Interviewer: What is the target?

Designer: A GNAT family acetyltransferase from Gammaproteobacteria, possibly just one domain. The site spans helix, strand and loop, mostly near its C-terminus. All structures and binding outcomes here are computed predictions, not measurements.

Interviewer: The target sequence is: MTPDFTIREAILKDVPAIAVLGRATYKEHFSDIWHNIDSFLDADFTHDAIESCINSPSSHRYLLALKSDVLIGFAKLNINSELKDMGKLCIELQKIYVKKDNVGNNLGSVLLHKVMELALALGSKYVWLDVLKNNVQAQRFYQRHQFSIVDEIPYKTDKYELGMFVMVKMLEK

The starting nanobody, numbered sequentially rather than by an antibody scheme, is: QVQLQESGGGLVQAGGSLRLSCAASGSVFDNNIMTWYRQAPGKQREWVATMNSEGDTLYASSVEGRFTLSRDNAKNTVYLQMNSLKPEDTAVYYCNLQQEEGFYWGQGTQVTVSS

In silico complex, binder last:
């Protein structure tokens, strides 16, 4: 099977597209856990926030998925992130978003595979993430990709007190 | 389609040792993750240690240096060697197997560490 999309790292011209897709995708999936979701989005999905990350490639990376030059998904990595209390240099998968009309293309798995390739190329043995405890579908997705639950942490919105699982994958050569 | 059976729990004095086993039967794939969790009464389930099919391990900081995972892939069995046991290690220990099509739990084995 030949996918009709490409994966590449972000550059500054991609900032507006990342902001638009990130805000739209977060609203689509998480609007019901916030009273004022725009307050959250204005902290994380501004042009300035994304631009700052792209300008700091030793600390942050964005991987983009594009179909005919249109952004259809992305992953955001934090580099040299320490998994709590383990003293280990890790890659955090902070965000992985896929436009809904492209879910059936296996795009999430392709992006996650590219994340693992990049993490290995950067010399990391681990990738970690957090995921809402009520997001069973995402948990299953990560578990199929050999992530294990290693912690629970609190997470609060302006509407609910929720929990998150911390999940980790030990990378293979 | 996979069944897990824990064994090896019991009562032990602080400073002692126990060896837990988790045997998997049924449709066990070569590429799997085996994990130990534990749960004390009234507390949340806590991750203890994880091993992938290649033998790489990761331990919770509360047990690192005291607990050792090993596995026998031919028998689909994981072992948790628990040394220098403390009263805080008292819990029901659960084995978990993760593979592409499924996520499976054992029934648990009680470990009680007396002071």
């Amino acid at each position: 099977m030949t996918p009709d999309f490409t994966i590449r790292e972000a550059i500054l011209k991609d900032v507006p597209a990342i902001a638009v897709l990130g805000r739209a995708t977060y609203k689509e999936h998480f609007s019901d856990i916030w009273h004022n979701i725009d307050s959250f989005l204005d902290a994380d999905f501004t042009h300035d926030a994304i631009e700052s990350c792209i300008n700091s490639p030793s600390s942050h990376r964005y991987l983009l998925a594009l179909k005919s030059d249109v952004l259809i998904g992305f992953a955001k990595l934090n580099i040299n992130s320490e998994l709590k209390d383990m003293g280990k240099l890790c890659i955090e998968l902070q965000k992985i978003y896929v436009k809904k009309d492209n879910v059936g293309n296996n795009l999430g798995s392709v992006l996650l595979h590219k994340v693992m390739e990049l993490a290995l190329a950067l010399g990391s043995k681990y990738v970690w993430l957090d995921v809402l405890k009520n997001n069973v579908q995402a948990q299953r997705f990560y578990q199929r990709h050999q992530f294990s639950i290693v912690d629970e942490i609190p997470y609060k919105t302006d509407k609910y007190e929720l929990g998150m699982f911390v999940m980790v994958k030990m990378l293979e050569k | 389609q996979v069944q897990l059976q824990e064994s090896g729990g019991g009562l032990v004095q602080a400073g002692g040792s126990l060896r837990l086993s988790c045997a998997a039967s049924g449709s066990v794939f070569d590429n799997n993750i085996m994990t130990w969790y534990r749960q004390a009464p009234g507390k949340q389930r806590e991750w203890v240690a994880t091993m992938n099919s290649e033998g790489d391990t990761l331990y919770a900081s509360s047990v690192e240096g005291r607990f050792t995972l090993s596995r026998d892939n031919a028998k689909n069995t994981v072992y948790l060697q628990m040394n220098s046991l403390k009263p805080e290690d008292t819990a029901v220990y659960y084995c978990n197997l993760q593979q592409e099509e499924g996520f499976y739990w054992g029934q648990g084995t009680q470990v009680t560490v007396s002071s």

How does the nanobody replacement E54D fare?

Designer: Glu54 in CDR2 packs against the target's Glu172, a like charge. Predicted affinity falls, and no reliable pose emerges. Aspartate keeps the repulsion and may be too short to pack.

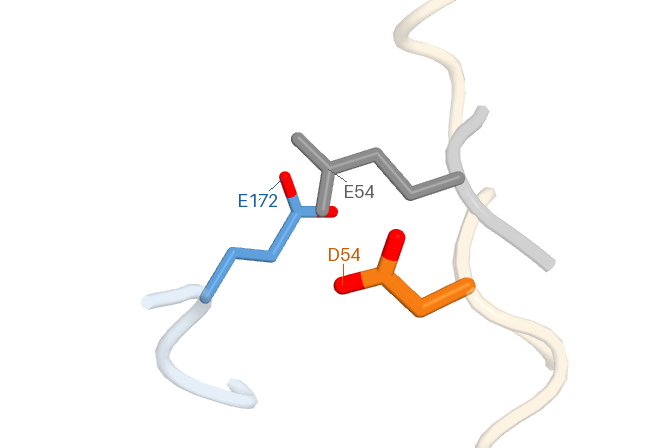
E54D beside target Glu172, with old side chains gray, new ones orange and target residues blue. The close-ups each come from a single predicted structure, whose polar contacts are dashed; the text counts only contacts that most of the models share.

Interviewer: What about I33L?

Designer: Ile33 in CDR1 rests on the target's Gln146. The mutant ranks far lower, with its placement uncertain. Leucine branches farther from the backbone, which may fit this spot poorly.

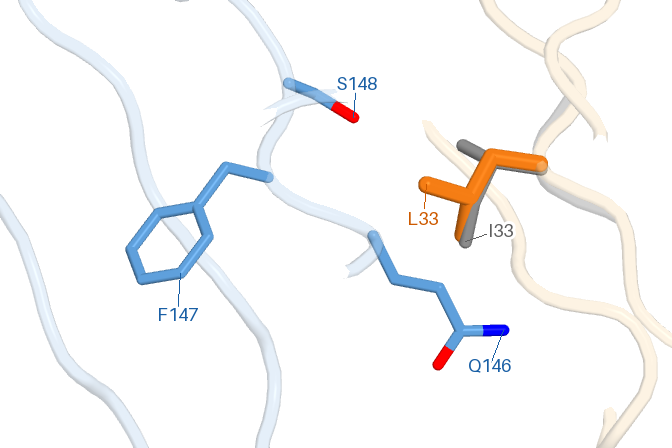
I33L overlaid on the earlier pose, with target Gln146, Phe147 and Ser148.

Interviewer: And Y59P with E100L?

Designer: Tyr59 in CDR2 grazes the target's Met86, and Glu100 in CDR3 grazes its Arg144. Predicted affinity falls sharply, leaving no dependable pose. Proline may distort the backbone, but the two effects cannot be separated.

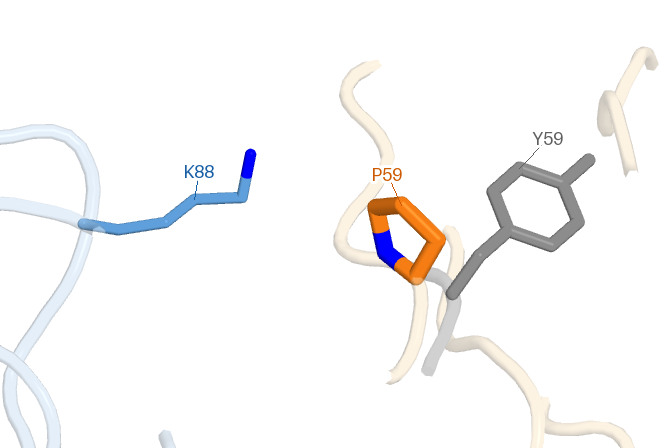
Y59P with target Lys88.

Interviewer: What does Y59F do?

Designer: It removes the hydroxyl from that same tyrosine at the edge of Met86. The mutant ranks lower and its pose is unclear. So faint a contact doesn't explain the loss.

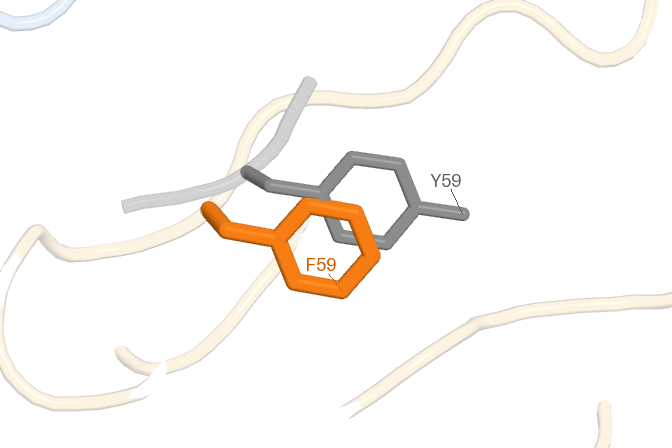
Close-up of Y59F.

Interviewer: How about F103W?

Designer: Phe103 in CDR3 lies against the target's Gln143. Predicted affinity falls steeply, and the model cannot place the nanobody with confidence. The larger ring may crowd that helix.

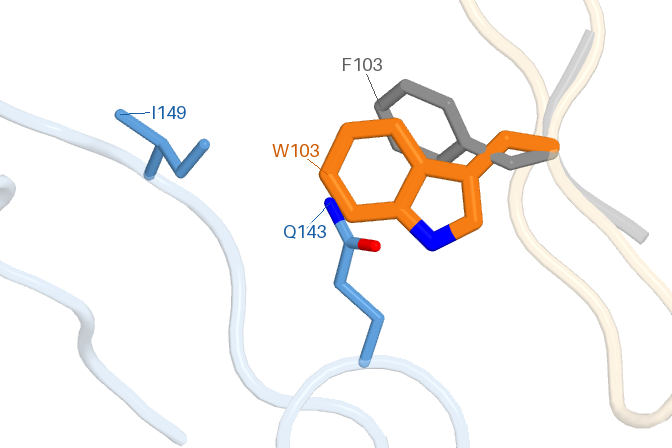
F103W overlaid on the earlier pose, with target Gln143 and Ile149.

Interviewer: And F103M?

Designer: A flexible chain replaces the ring on Gln143. This ranks lower, again without a trustworthy pose. Together with tryptophan, it suggests that phenylalanine's size and flat shape both matter.

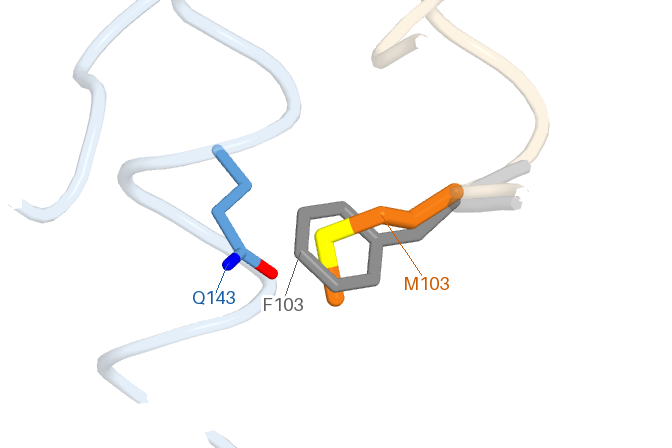
F103M with target Gln143.

Interviewer: What happens with E100K?

Designer: It reverses the charge of Glu100, which brushes the target's Arg144. Predicted affinity falls and the pose is unresolved. Lysine might repel the arginine, though the original contact is marginal.

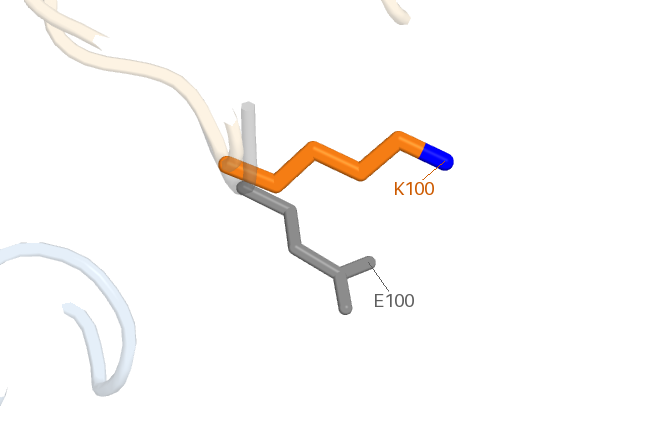
Close-up of E100K.

Interviewer: What about I33T?

Designer: Ile33, still resting on Gln146, becomes smaller and polar. Predicted affinity rises, making this mutant the current lead. Thr33 only skims the target's Gln146 and Ser148, but hydrogen bonds appear elsewhere: from the nanobody's Thr35 and Gln98 to Ser148, and from its Ser53 to target Glu172. Its Leu58 stops packing on target Val168, and Gln98 on target Gln143. Threonine keeps the branching near the backbone that leucine lacks, and its smaller size may let the polar surfaces settle together.

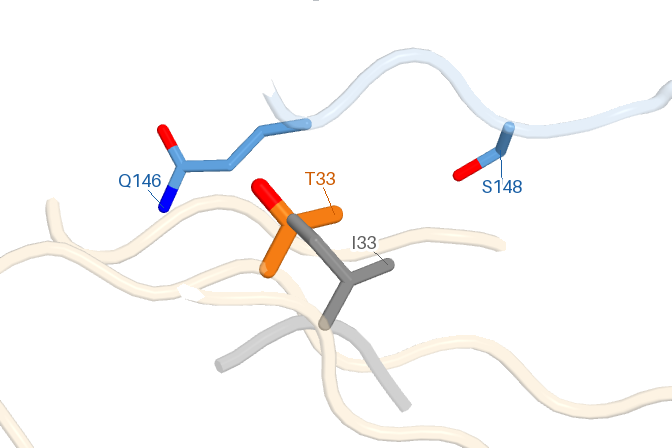
I33T with target Gln146 and Ser148.

Interviewer: From there, T33L with F103Y?

Designer: Thr33 skims Gln146 and Ser148, while Phe103 packs on Gln143. The pair ranks far below the current lead, with no credible pose. Leucine fares badly here in the starting design too, so tyrosine's share is unknown.

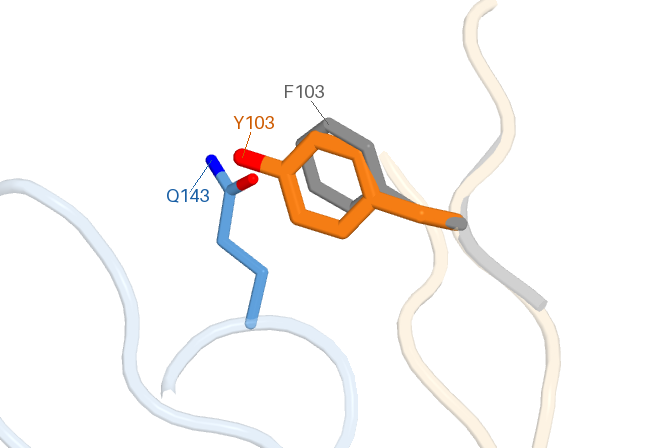
F103Y overlaid on the earlier pose, with target Gln143.

Interviewer: How do S53M and Q98H fare together?

Designer: Ser53 in CDR2 hydrogen bonds to the target's Glu172 through both backbone and side chain. Gln98 in CDR3 bonds to the target's Ser148 and Phe147 backbone. Predicted affinity falls a long way, and the placement is doubtful. Methionine lacks serine's hydroxyl and histidine is stiffer than glutamine, so either could disrupt those bonds.

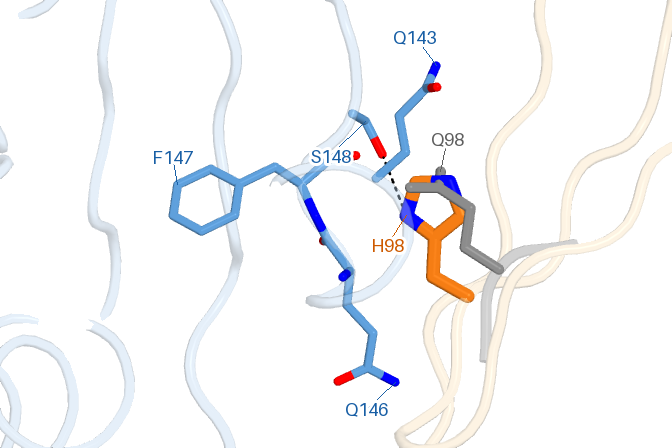
Q98H with target Gln143, Gln146, Phe147 and Ser148.

Interviewer: And S53R with Q98Y?

Designer: These replace the same hydrogen bonding partners of Glu172, Phe147 and Ser148. The mutant ranks much lower and finds no clear pose. Arginine could in principle pair with Glu172, but either new side chain may be too bulky.

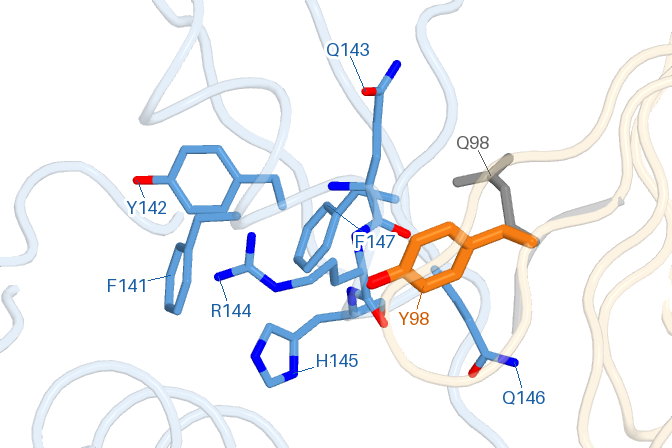
Q98Y overlaid on the earlier pose, with target Phe141 through Phe147.

Interviewer: What does T50P do?

Designer: Thr50 in CDR2 packs on the target's Met170. There is a large fall in predicted affinity, with no secure pose. Proline lacks a backbone NH and may disturb the nanobody strand supporting this contact.

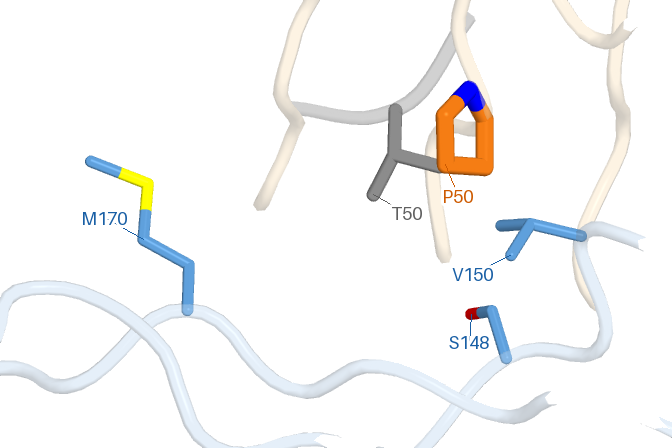
T50P with target Ser148, Val150 and Met170.

Interviewer: And T50D?

Designer: That swaps the threonine against Met170 for an acid. It ranks far lower, and its position on the target is uncertain. Burying a charge against methionine is probably costly.

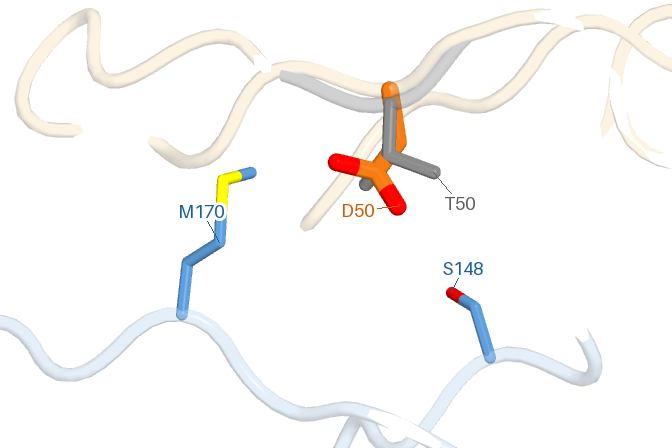
T50D overlaid on the earlier pose, with target Ser148 and Met170.

Interviewer: What about N52L with S53G?

Designer: In the current lead, Asn52 in CDR2 packs on the target's Glu172 and Ser53 hydrogen bonds to it. Predicted affinity falls heavily, without a convincing pose. The pair strips polar groups from beside a charge and may loosen the loop, though neither replacement is isolated.

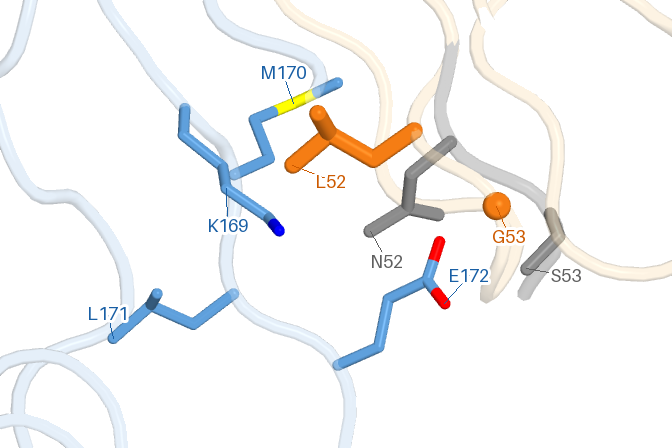
N52L and S53G overlaid on the earlier pose, with target Lys169 through Glu172.

Interviewer: And L58A?

Designer: Leu58 in CDR2 sits against the target's Met86. The mutant ranks far lower and cannot be placed reliably. Alanine is probably too small to cover that hydrophobic patch.

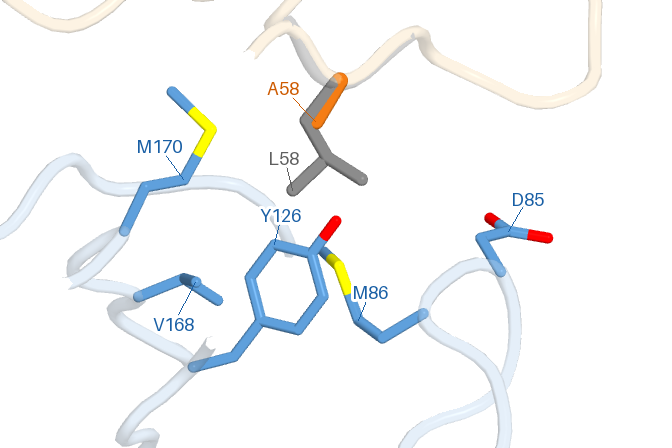
L58A overlaid on the earlier pose, with target Asp85, Met86, Tyr126, Val168 and Met170.

Interviewer: How about N31Y with E54R?

Designer: Asn31 in CDR1 hydrogen bonds to the target's Gln146 through backbone and side chain, and Glu54 still presses against Glu172. Predicted affinity rises, so this becomes the current lead, retaining Thr33. Tyr31 packs on Gln146 and Glu172 and hydrogen bonds to the target's Lys169. Arg54 packs on Glu172 without the charge clash, while framework Trp47 loses contact with target Met86. Both the broader contact and the charge reversal plausibly help, but neither can be credited separately.

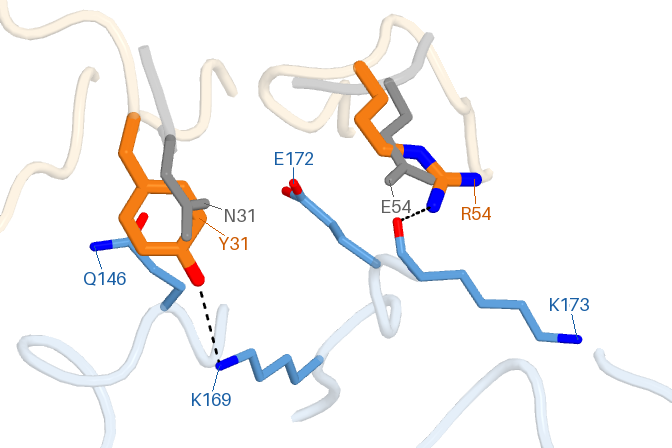
N31Y and E54R with target Gln146, Lys169, Glu172 and Lys173.

Interviewer: What does Q98N do?

Designer: Gln98 now hydrogen bonds to the target's Ser148 and the backbones of Gln143 and Phe147. The mutant ranks higher and takes over as the current lead. Asn98 keeps only the bond to the Gln143 backbone, and also packs on that residue. The shorter amide may fit more snugly, though the contacts alone don't explain the gain.

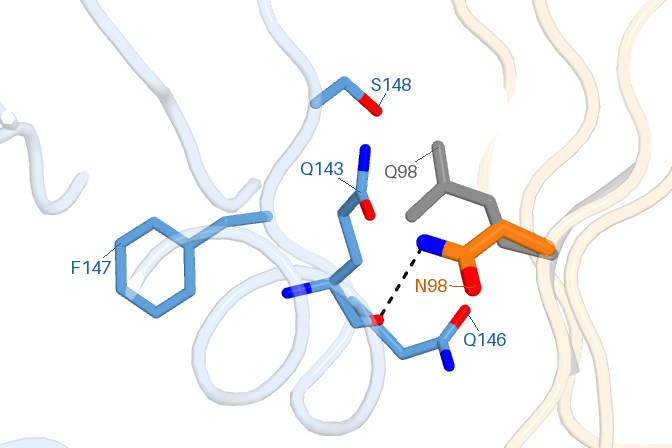
Q98N with target Gln143, Gln146, Phe147 and Ser148.

Interviewer: And N52D?

Designer: Asn52 now packs on the target's Met170 and Glu172. Predicted affinity falls, so asparagine stays. Asp52 still touches Met170 but puts a negative charge near Glu172, and repulsion is the likely cost.

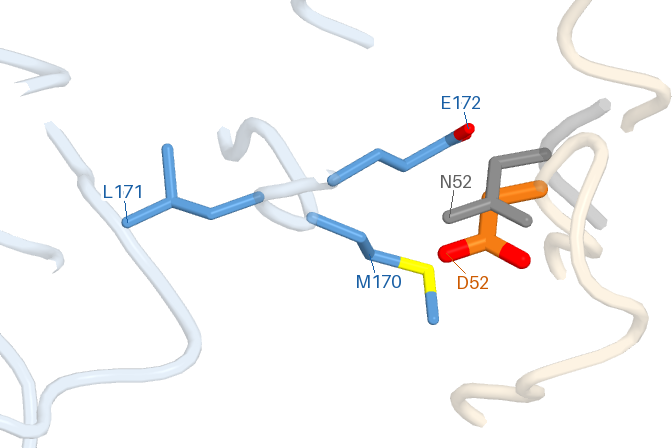
N52D with target Met170, Leu171 and Glu172.

Interviewer: Which design comes out best overall?

Designer: The one carrying N31Y, I33T, E54R and Q98N. It ranks far higher than the start, with moderate confidence in its predicted interface. Its sequence is: QVQLQESGGGLVQAGGSLRLSCAASGSVFDYNTMTWYRQAPGKQREWVATMNSRGDTLYASSVEGRFTLSRDNAKNTVYLQMNSLKPEDTAVYYCNLNQEEGFYWGQGTQVTVSS

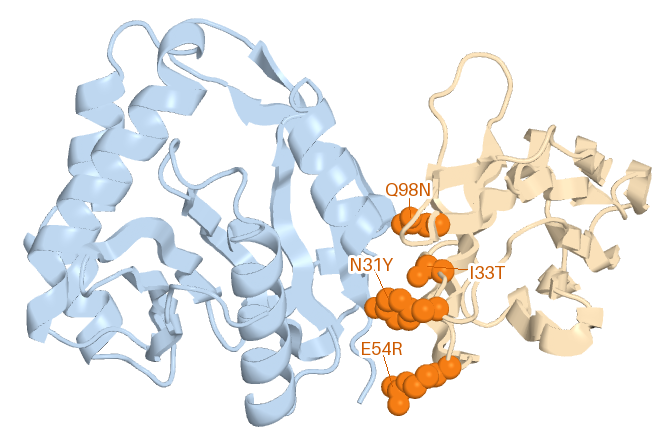
The final complex, with the target pale blue, the nanobody pale orange and changed side chains as orange spheres.

Interviewer: What does this target want from a binder?

Designer: The predictions favor compact polar side chains along its Gln143 to Ser148 stretch. The nanobody's Thr33 ends up hydrogen bonding to Gln146, and its Asn98 to the Gln143 backbone, while Phe103 lays a ring against Gln143.

Around the target's Glu172, they favor neutral or positive partners: Asn52, Ser53 and Arg54, with Tyr31 reaching across to Gln146 and Lys169.

The hydrophobic part of the site is best met with uncharged packing: the nanobody's Thr50 on Met170, and its Leu58 on Met86 and Tyr126. In the framework, Trp47 covers target Val150 and Tyr37 bonds to the target's Ile149 backbone, though neither is varied here.

On the nanobody, the predictions argue against aspartate at 50, 52 or 54, proline at 50, leucine at 33, alanine at 58, and tryptophan or methionine at 103. Bulky replacements at 53 and 98 fare poorly, though they appear only in pairs. Even the peripheral Tyr59 and Glu100 are best kept, since every mutant that alters them ranks lower.